# Nanobody variants against a Burkholderiaceae WGR domain-containing protein

The target is a WGR domain-containing protein from Burkholderiaceae, possibly a single domain of it.

Target sequence: MIAVPPIDLKQGHVARWESTTRFYELRLFRDFFGSPVALRSWGQKDGTRIRTLQTILEADHECAPLFRLVIKRMRGRPYTLCKIC

Starting nanobody, numbered sequentially along the chain: QVQLVESGGGSVQAGGSLRLSCVASGDSFRLNVLGWFRQAPGKEREGVAALRRTGGSTYYADSVKGRFTVSLDNAKNTVYLQMNSLKPEDTALYYCAASESEDYEPLPRAEFKYWGQGTQVTVSA

Predicted complex (target, then binder):
């Protein structure tokens, strides 16, 4: 079972899932202005057809629930977790 | 290596103006984003204004929009912060900072890897 790491926005976090040709990636970080941001990206591993969804969170405590939600959704997909830090 | 050296700090009364300068030297042509952070006593460092070298896109904290202007002289590798209508809340140590990141958005704070030593700005009521 995959656990959410303790949230540290100074370092930031990335979780990446891959299939043979596609990827899905979640990044959490603090932006230039100090806001917590979640950036979800997906598409082809060769860099084509990339889509992103940026969410500026209102508070740091919203990061862990969002991370857990993404992990739960990816559990049901034919993807392999390649990186979580 | 890259060095960032700030100048132009000082003391000014509320409503006054100051212009900060930051000269980038060394392998500074790798720097794609240049900007300014500030840190007031007892507060976390916060981004104030930044500029992309290519395209000239600018970014401003809401608290300084309309009052501060960031600009770049590519020939001199110097970034400026023109600060007008200064308020006591602007009192802080101002840092020049730079990033090699080619990503335009979002602009992660952690991507700023080069820092000056800071120049003090003090605004009295």

All structures and outcomes here are computed predictions, and none rests on a binding measurement.

## 1. A110→Y + F112→I

This pair of swaps in the binder's CDR3 loop was strongly disfavored by the calculation. A110 had only grazed target K10, while F112 had packed against target F32, a loop residue also contacted by binder F37, A50 and L107. The variant had no reliable pose. Losing an aromatic partner for target F32 may have mattered, as may the bulk of tyrosine.

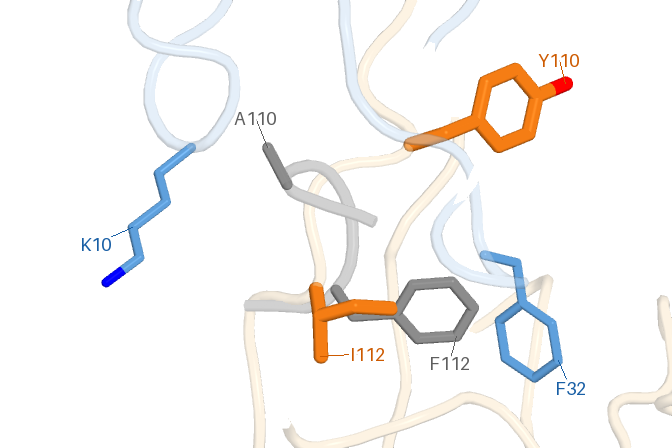
A110→Y + F112→I overlaid on the parent pose, with old side chains gray, new ones orange and target K10 and F32 blue. Only one of the repeated predictions is pictured each time, with dashes for its possible hydrogen bonds; the description keeps to bonds found in a majority of the models.

## 2. P108→Y + F112→L

These CDR3 swaps ranked far below the parent sequence, still the starting design. P108 had rested against F29 on a target strand, and F112 against target F32. Both hydrophobic contacts were altered at once and no dependable pose emerged, so neither swap could be singled out.

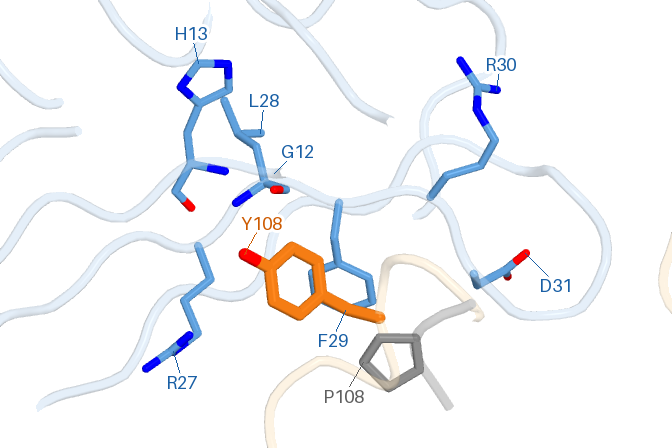
P108→Y overlaid on the parent pose near target F29, R30 and D31.

## 3. L107→R + P108→L

Changing these CDR3 neighbors was predicted to impair binding severely. L107 had packed on target F32 and shared a backbone hydrogen bond with it, while P108 met target F29. The variant could not be placed confidently. Charged arginine was plausibly a poor substitute for leucine against an aromatic ring.

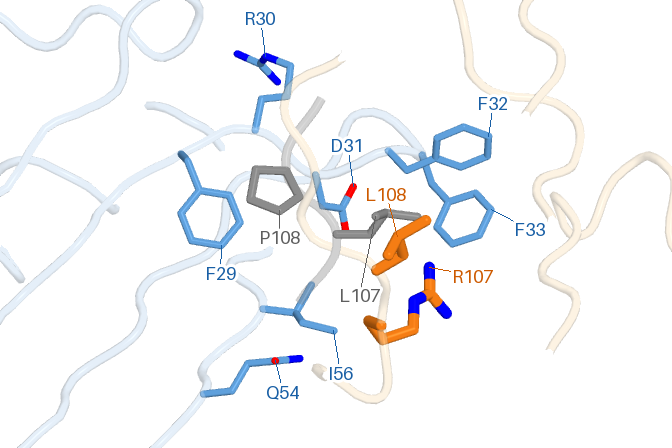
L107→R + P108→L overlaid on the parent pose near target F29 and F32.

## 4. P108→A

On its own, P108→A underperformed in silico. Proline had contacted target F29, and with alanine the pose became uncertain. The smaller side chain offers less nonpolar surface and frees the backbone, either of which could have contributed.

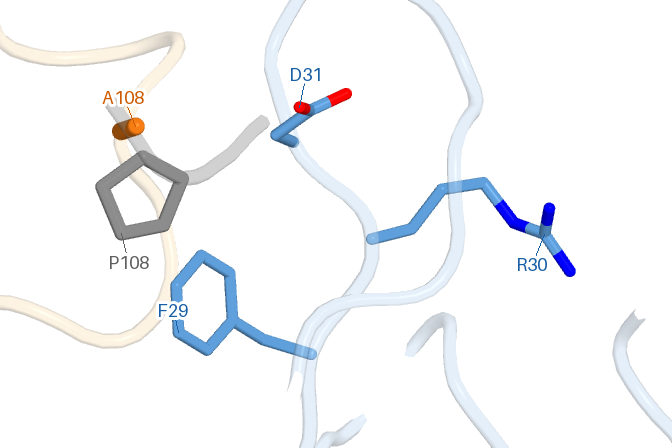
P108→A beside target F29, R30 and D31.

## 5. L107→D + R109→K

This CDR3 variant was computed to be highly unfavorable. In the parent sequence, L107 lay against target F32, and R109 packed on target R30, paired with its backbone and hydrogen-bonded to the backbone of target F32. No trustworthy pose remained. Lysine preserved the charge at 109, so aspartate at a hydrophobic contact was the likelier, though unproven, cause.

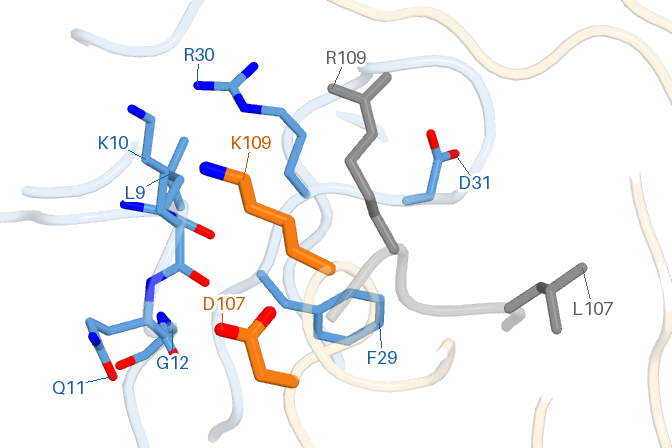
L107→D + R109→K overlaid on the parent pose near target F29, R30 and D31.

## 6. P106→F + P108→A

The combination ranked level with the parent sequence and was not kept. In CDR3, F106 took over proline's packing on target F29 and L39, and A108 still reached target F29. Since P108→A alone had ranked lower, phenylalanine apparently compensated, and proline at 108 was not indispensable.

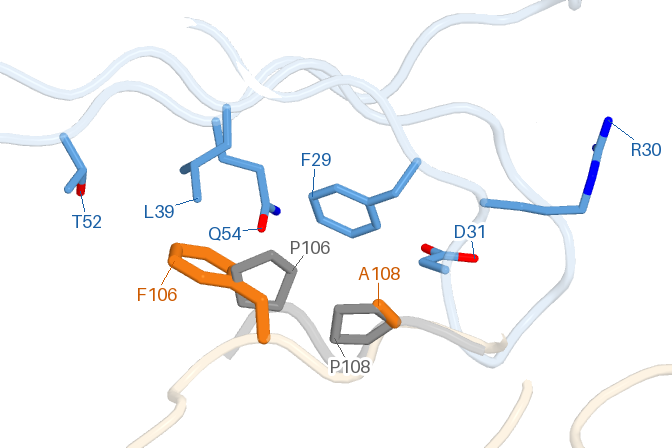
P106→F + P108→A with target F29 and L39.

## 7. L107→W + F112→M

The calculation heavily disfavored this pair. Both original residues had packed on target F32, and the variant yielded no credible pose. The replacements were also hydrophobic, suggesting that shape mattered here as well as nonpolar character.

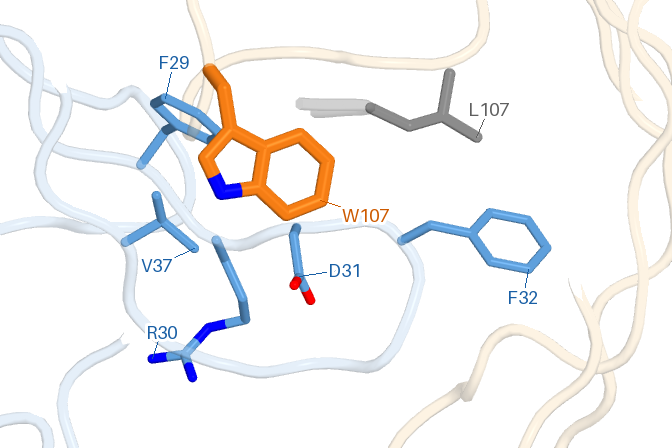
L107→W overlaid on the parent pose near target F32 and V37.

## 8. P106→A

P106→A was predicted to improve binding, and the variant became the parent sequence. Alanine kept the contact with target F29 but gave up the one with target L39, while binder D103 gained a salt bridge to target R27. Removing proline may have let CDR3 settle differently, which could also explain why phenylalanine seemed helpful here.

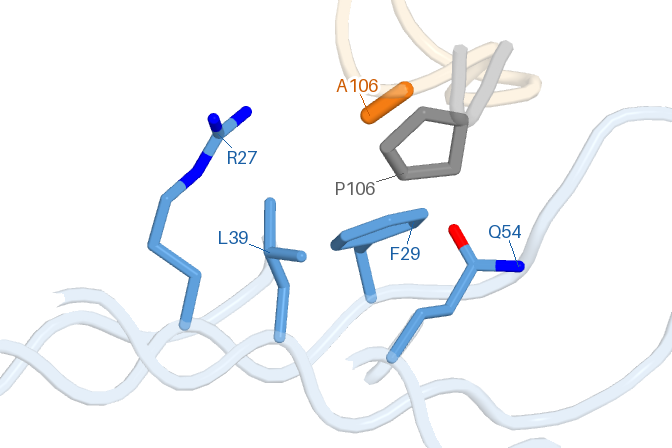
P106→A with target R27, F29, L39 and Q54.

## 9. Y104→K + R109→L

These CDR3 swaps outperformed the parent sequence in silico, and both were carried forward. Position 104 had no stable target contact before or after. L109 kept the backbone hydrogen bond with target R30 and packed against that residue, but lost arginine's bond to the target F32 backbone. Binder E105 also gained a hydrogen bond to target T52. Removing a positive charge beside target R30 may have helped, though neither swap was tested alone.

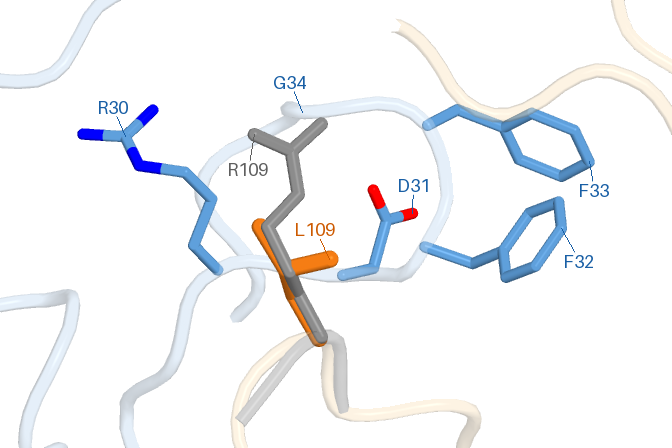
R109→L beside target R30, D31 and F32.

## 10. E105→Y

This CDR3 swap left the ranking essentially unchanged and was not adopted. Glutamate had both hydrogen-bonded to and packed on target T52, whereas tyrosine only packed. That hydrogen bond therefore seemed dispensable.

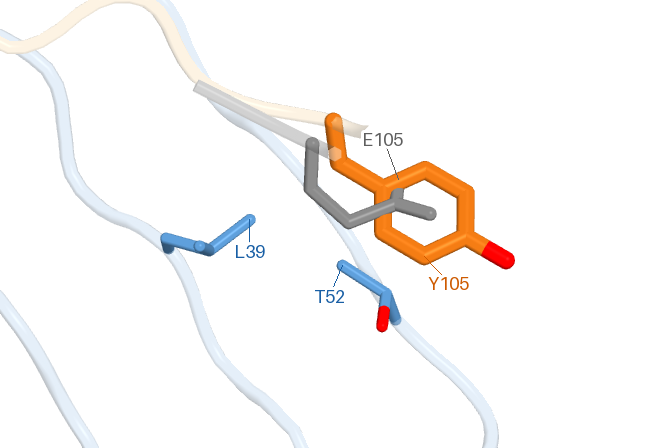
E105→Y with target L39 and T52.

## 11. L107→I + A110→N

The variant ranked lower than the parent sequence. I107 retained both the backbone bond and the packing with target F32. N110 replaced a glancing contact with target K10 by a hydrogen bond to the backbone of target Q11. Binder E105 lost its bond to target T52 and packed on target L39. These contacts did not clearly account for the decline.

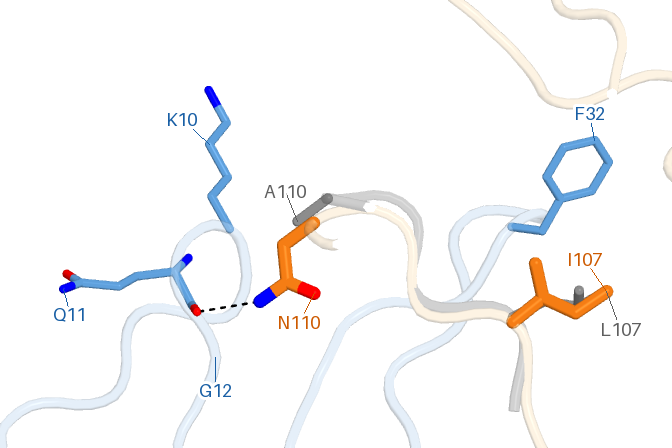
L107→I + A110→N with target K10, Q11, G12 and F32.

## 12. S101→Y + L107→I

Together these CDR3 swaps underperformed by a wide margin in silico. S101 had no steady target contact, and tyrosine merely brushed target R27. I107 held its backbone bond to target F32 but no longer packed on it. Binder A106 gained a backbone hydrogen bond to target Q54, while the salt bridge from binder D103 to target R27 disappeared. Either loss could have contributed.

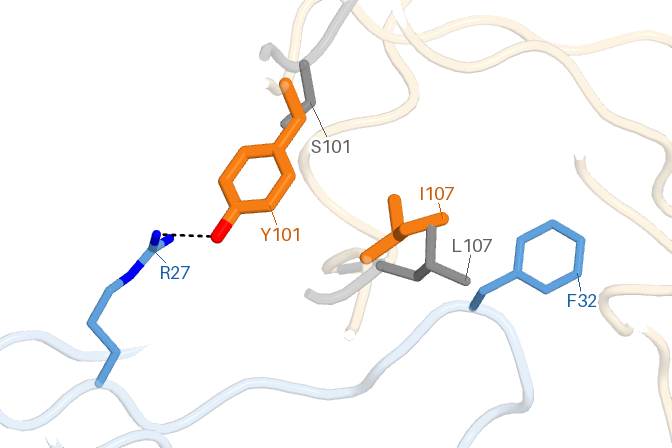
S101→Y + L107→I with target R27 and F32.

## 13. A110→N

Taken alone, A110→N was computed to be about neutral, and the parent sequence stayed in place. Asparagine again hydrogen-bonded to the target Q11 backbone, where alanine had only skimmed target K10. This pointed to L107→I as the liability in variant 11, perhaps because isoleucine branches closer to the backbone.

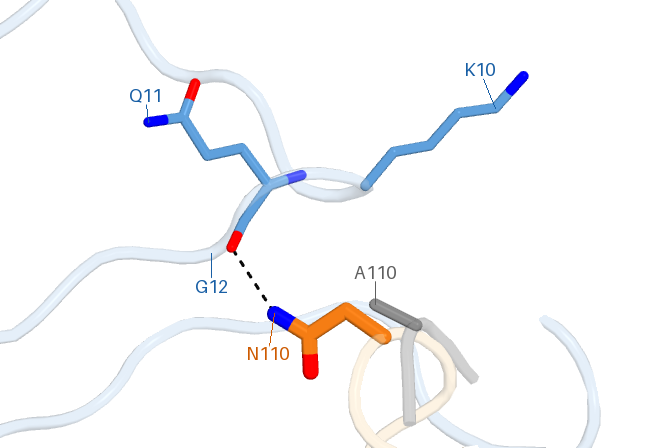
A110→N beside target K10, Q11 and G12.

## 14. G55→S + A110→N

This pair was favored by the calculation and became the new parent sequence. Position 55, in CDR2, made no lasting target contact with either residue. N110 bonded to the target Q11 backbone, binder L109 gained packing on target D31, and binder E105 lost its bond to target T52. Because A110→N alone had been neutral, the gain appeared to need serine, alone or with asparagine. It may have restrained CDR2, but the contacts revealed no mechanism.

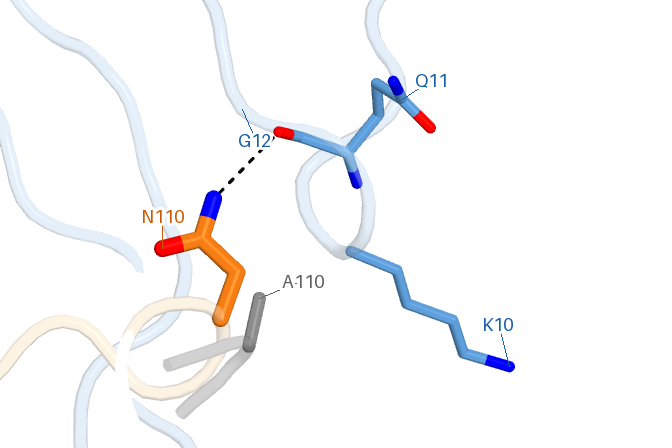
A110→N with target K10, Q11 and G12.

## 15. E105→Y + L107→I

This variant ranked much lower. Position 105 only grazed target Q54 with either side chain, and I107 preserved leucine's contacts with target F32. Binder E111 gained a salt bridge to target R27, while binder L109 stopped packing on target D31. The contacts explained little of so large a drop, but every variant containing I107 had underperformed.

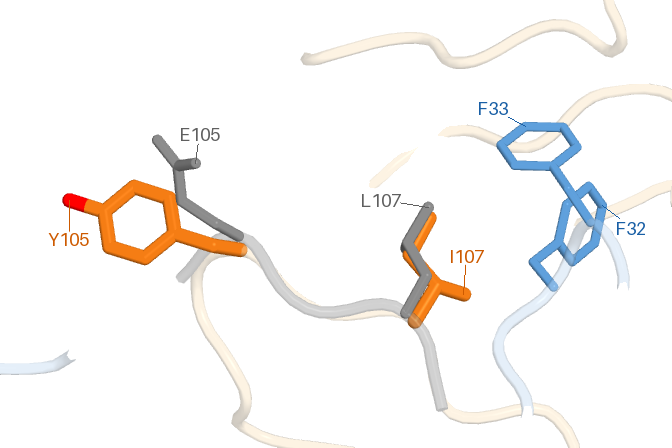
E105→Y + L107→I with target F32 and F33.

## 16. L107→H

L107→H was predicted to impair binding sharply. Leucine had supplied packing and a backbone bond at target F32, and histidine left no convincing pose. A flat, polar ring probably suited this site poorly, consistent with a need for leucine's particular nonpolar shape.

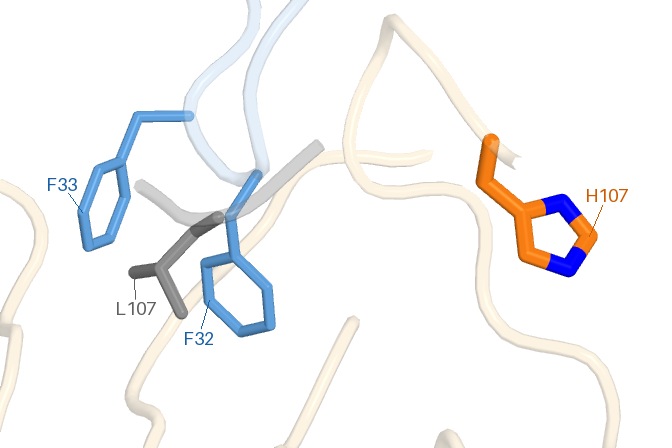
L107→H overlaid on the parent pose near target F32 and F33.

## 17. L34→M + E105→Y

These swaps were computed to be unfavorable. Binder position 34, in CDR1, had no persistent target contact as leucine or methionine, and Y105 stayed as marginal to target Q54 as glutamate had been. The contacts offered no explanation.

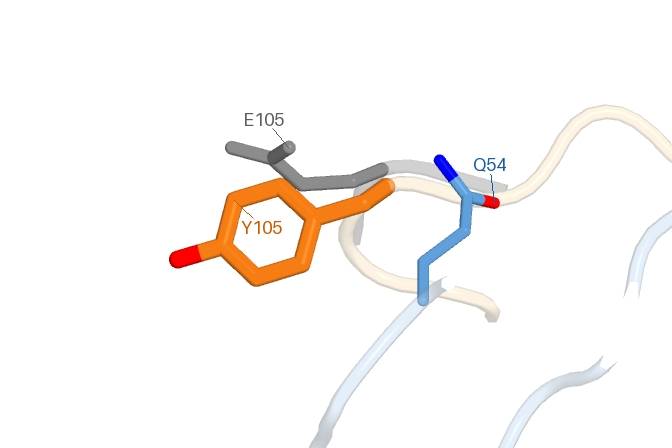
E105→Y near target Q54.

## 18. E105→Y

By itself, E105→Y also ranked lower, so L34→M was not needed to explain variant 17. The faint contact with target Q54 persisted, leaving the cause unclear. The same swap had been neutral in variant 10, so its effect evidently depended on the surrounding sequence.

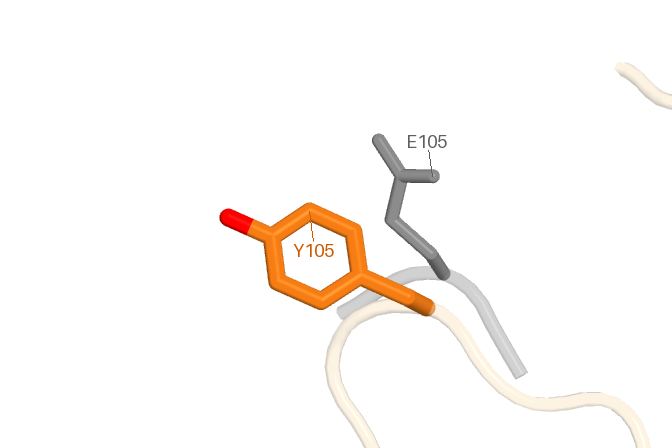
Close-up of E105→Y, with no target residue near enough to be drawn.

## The resulting design and the target's preferences

Variant 14 was the best overall, carrying G55→S + Y104→K + P106→A + R109→L + A110→N. It ranked far above the starting design, and its interface was predicted with confidence.

Final sequence: QVQLVESGGGSVQAGGSLRLSCVASGDSFRLNVLGWFRQAPGKEREGVAALRRTSGSTYYADSVKGRFTVSLDNAKNTVYLQMNSLKPEDTALYYCAASESEDKEALPLNEFKYWGQGTQVTVSA

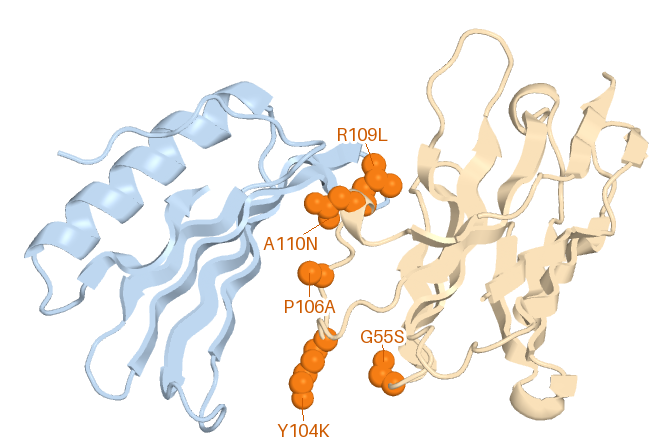
The final complex, with the target pale blue, the binder pale orange and side chains that differ from the start as orange spheres.

The predictions favor a hydrophobic cradle for target F32, formed by binder F37, A50, L107 and F112, with backbone hydrogen bonds from binder G47 and L107. Beside it, binder Y59 and A61 cover target F33, and binder P108 meets target F29. Leucine was the preferred residue at 107. Phenylalanine at 112 and proline at 108 are the safer choices, although 112 was never changed alone and alanine at 108 was tolerated alongside F106.

Around this core, the predictions favor alanine over proline at binder 106, and the best design uses acidic D103 against target R27. Binder 109 pairs with the target R30 backbone and needs no charge, with leucine packing on target D31. Binder N110 offers a polar amide to the target Q11 backbone but ranked higher only with S55, while K104 was favored together with L109.

The calculations argue against charged, polar, bulky or beta-branched replacements at binder 107, aliphatic replacements at 112, and tyrosine at 105 in the final background. An added hydrogen bond or salt bridge did not reliably raise a variant's rank, so preserving the fit around target F32 comes first.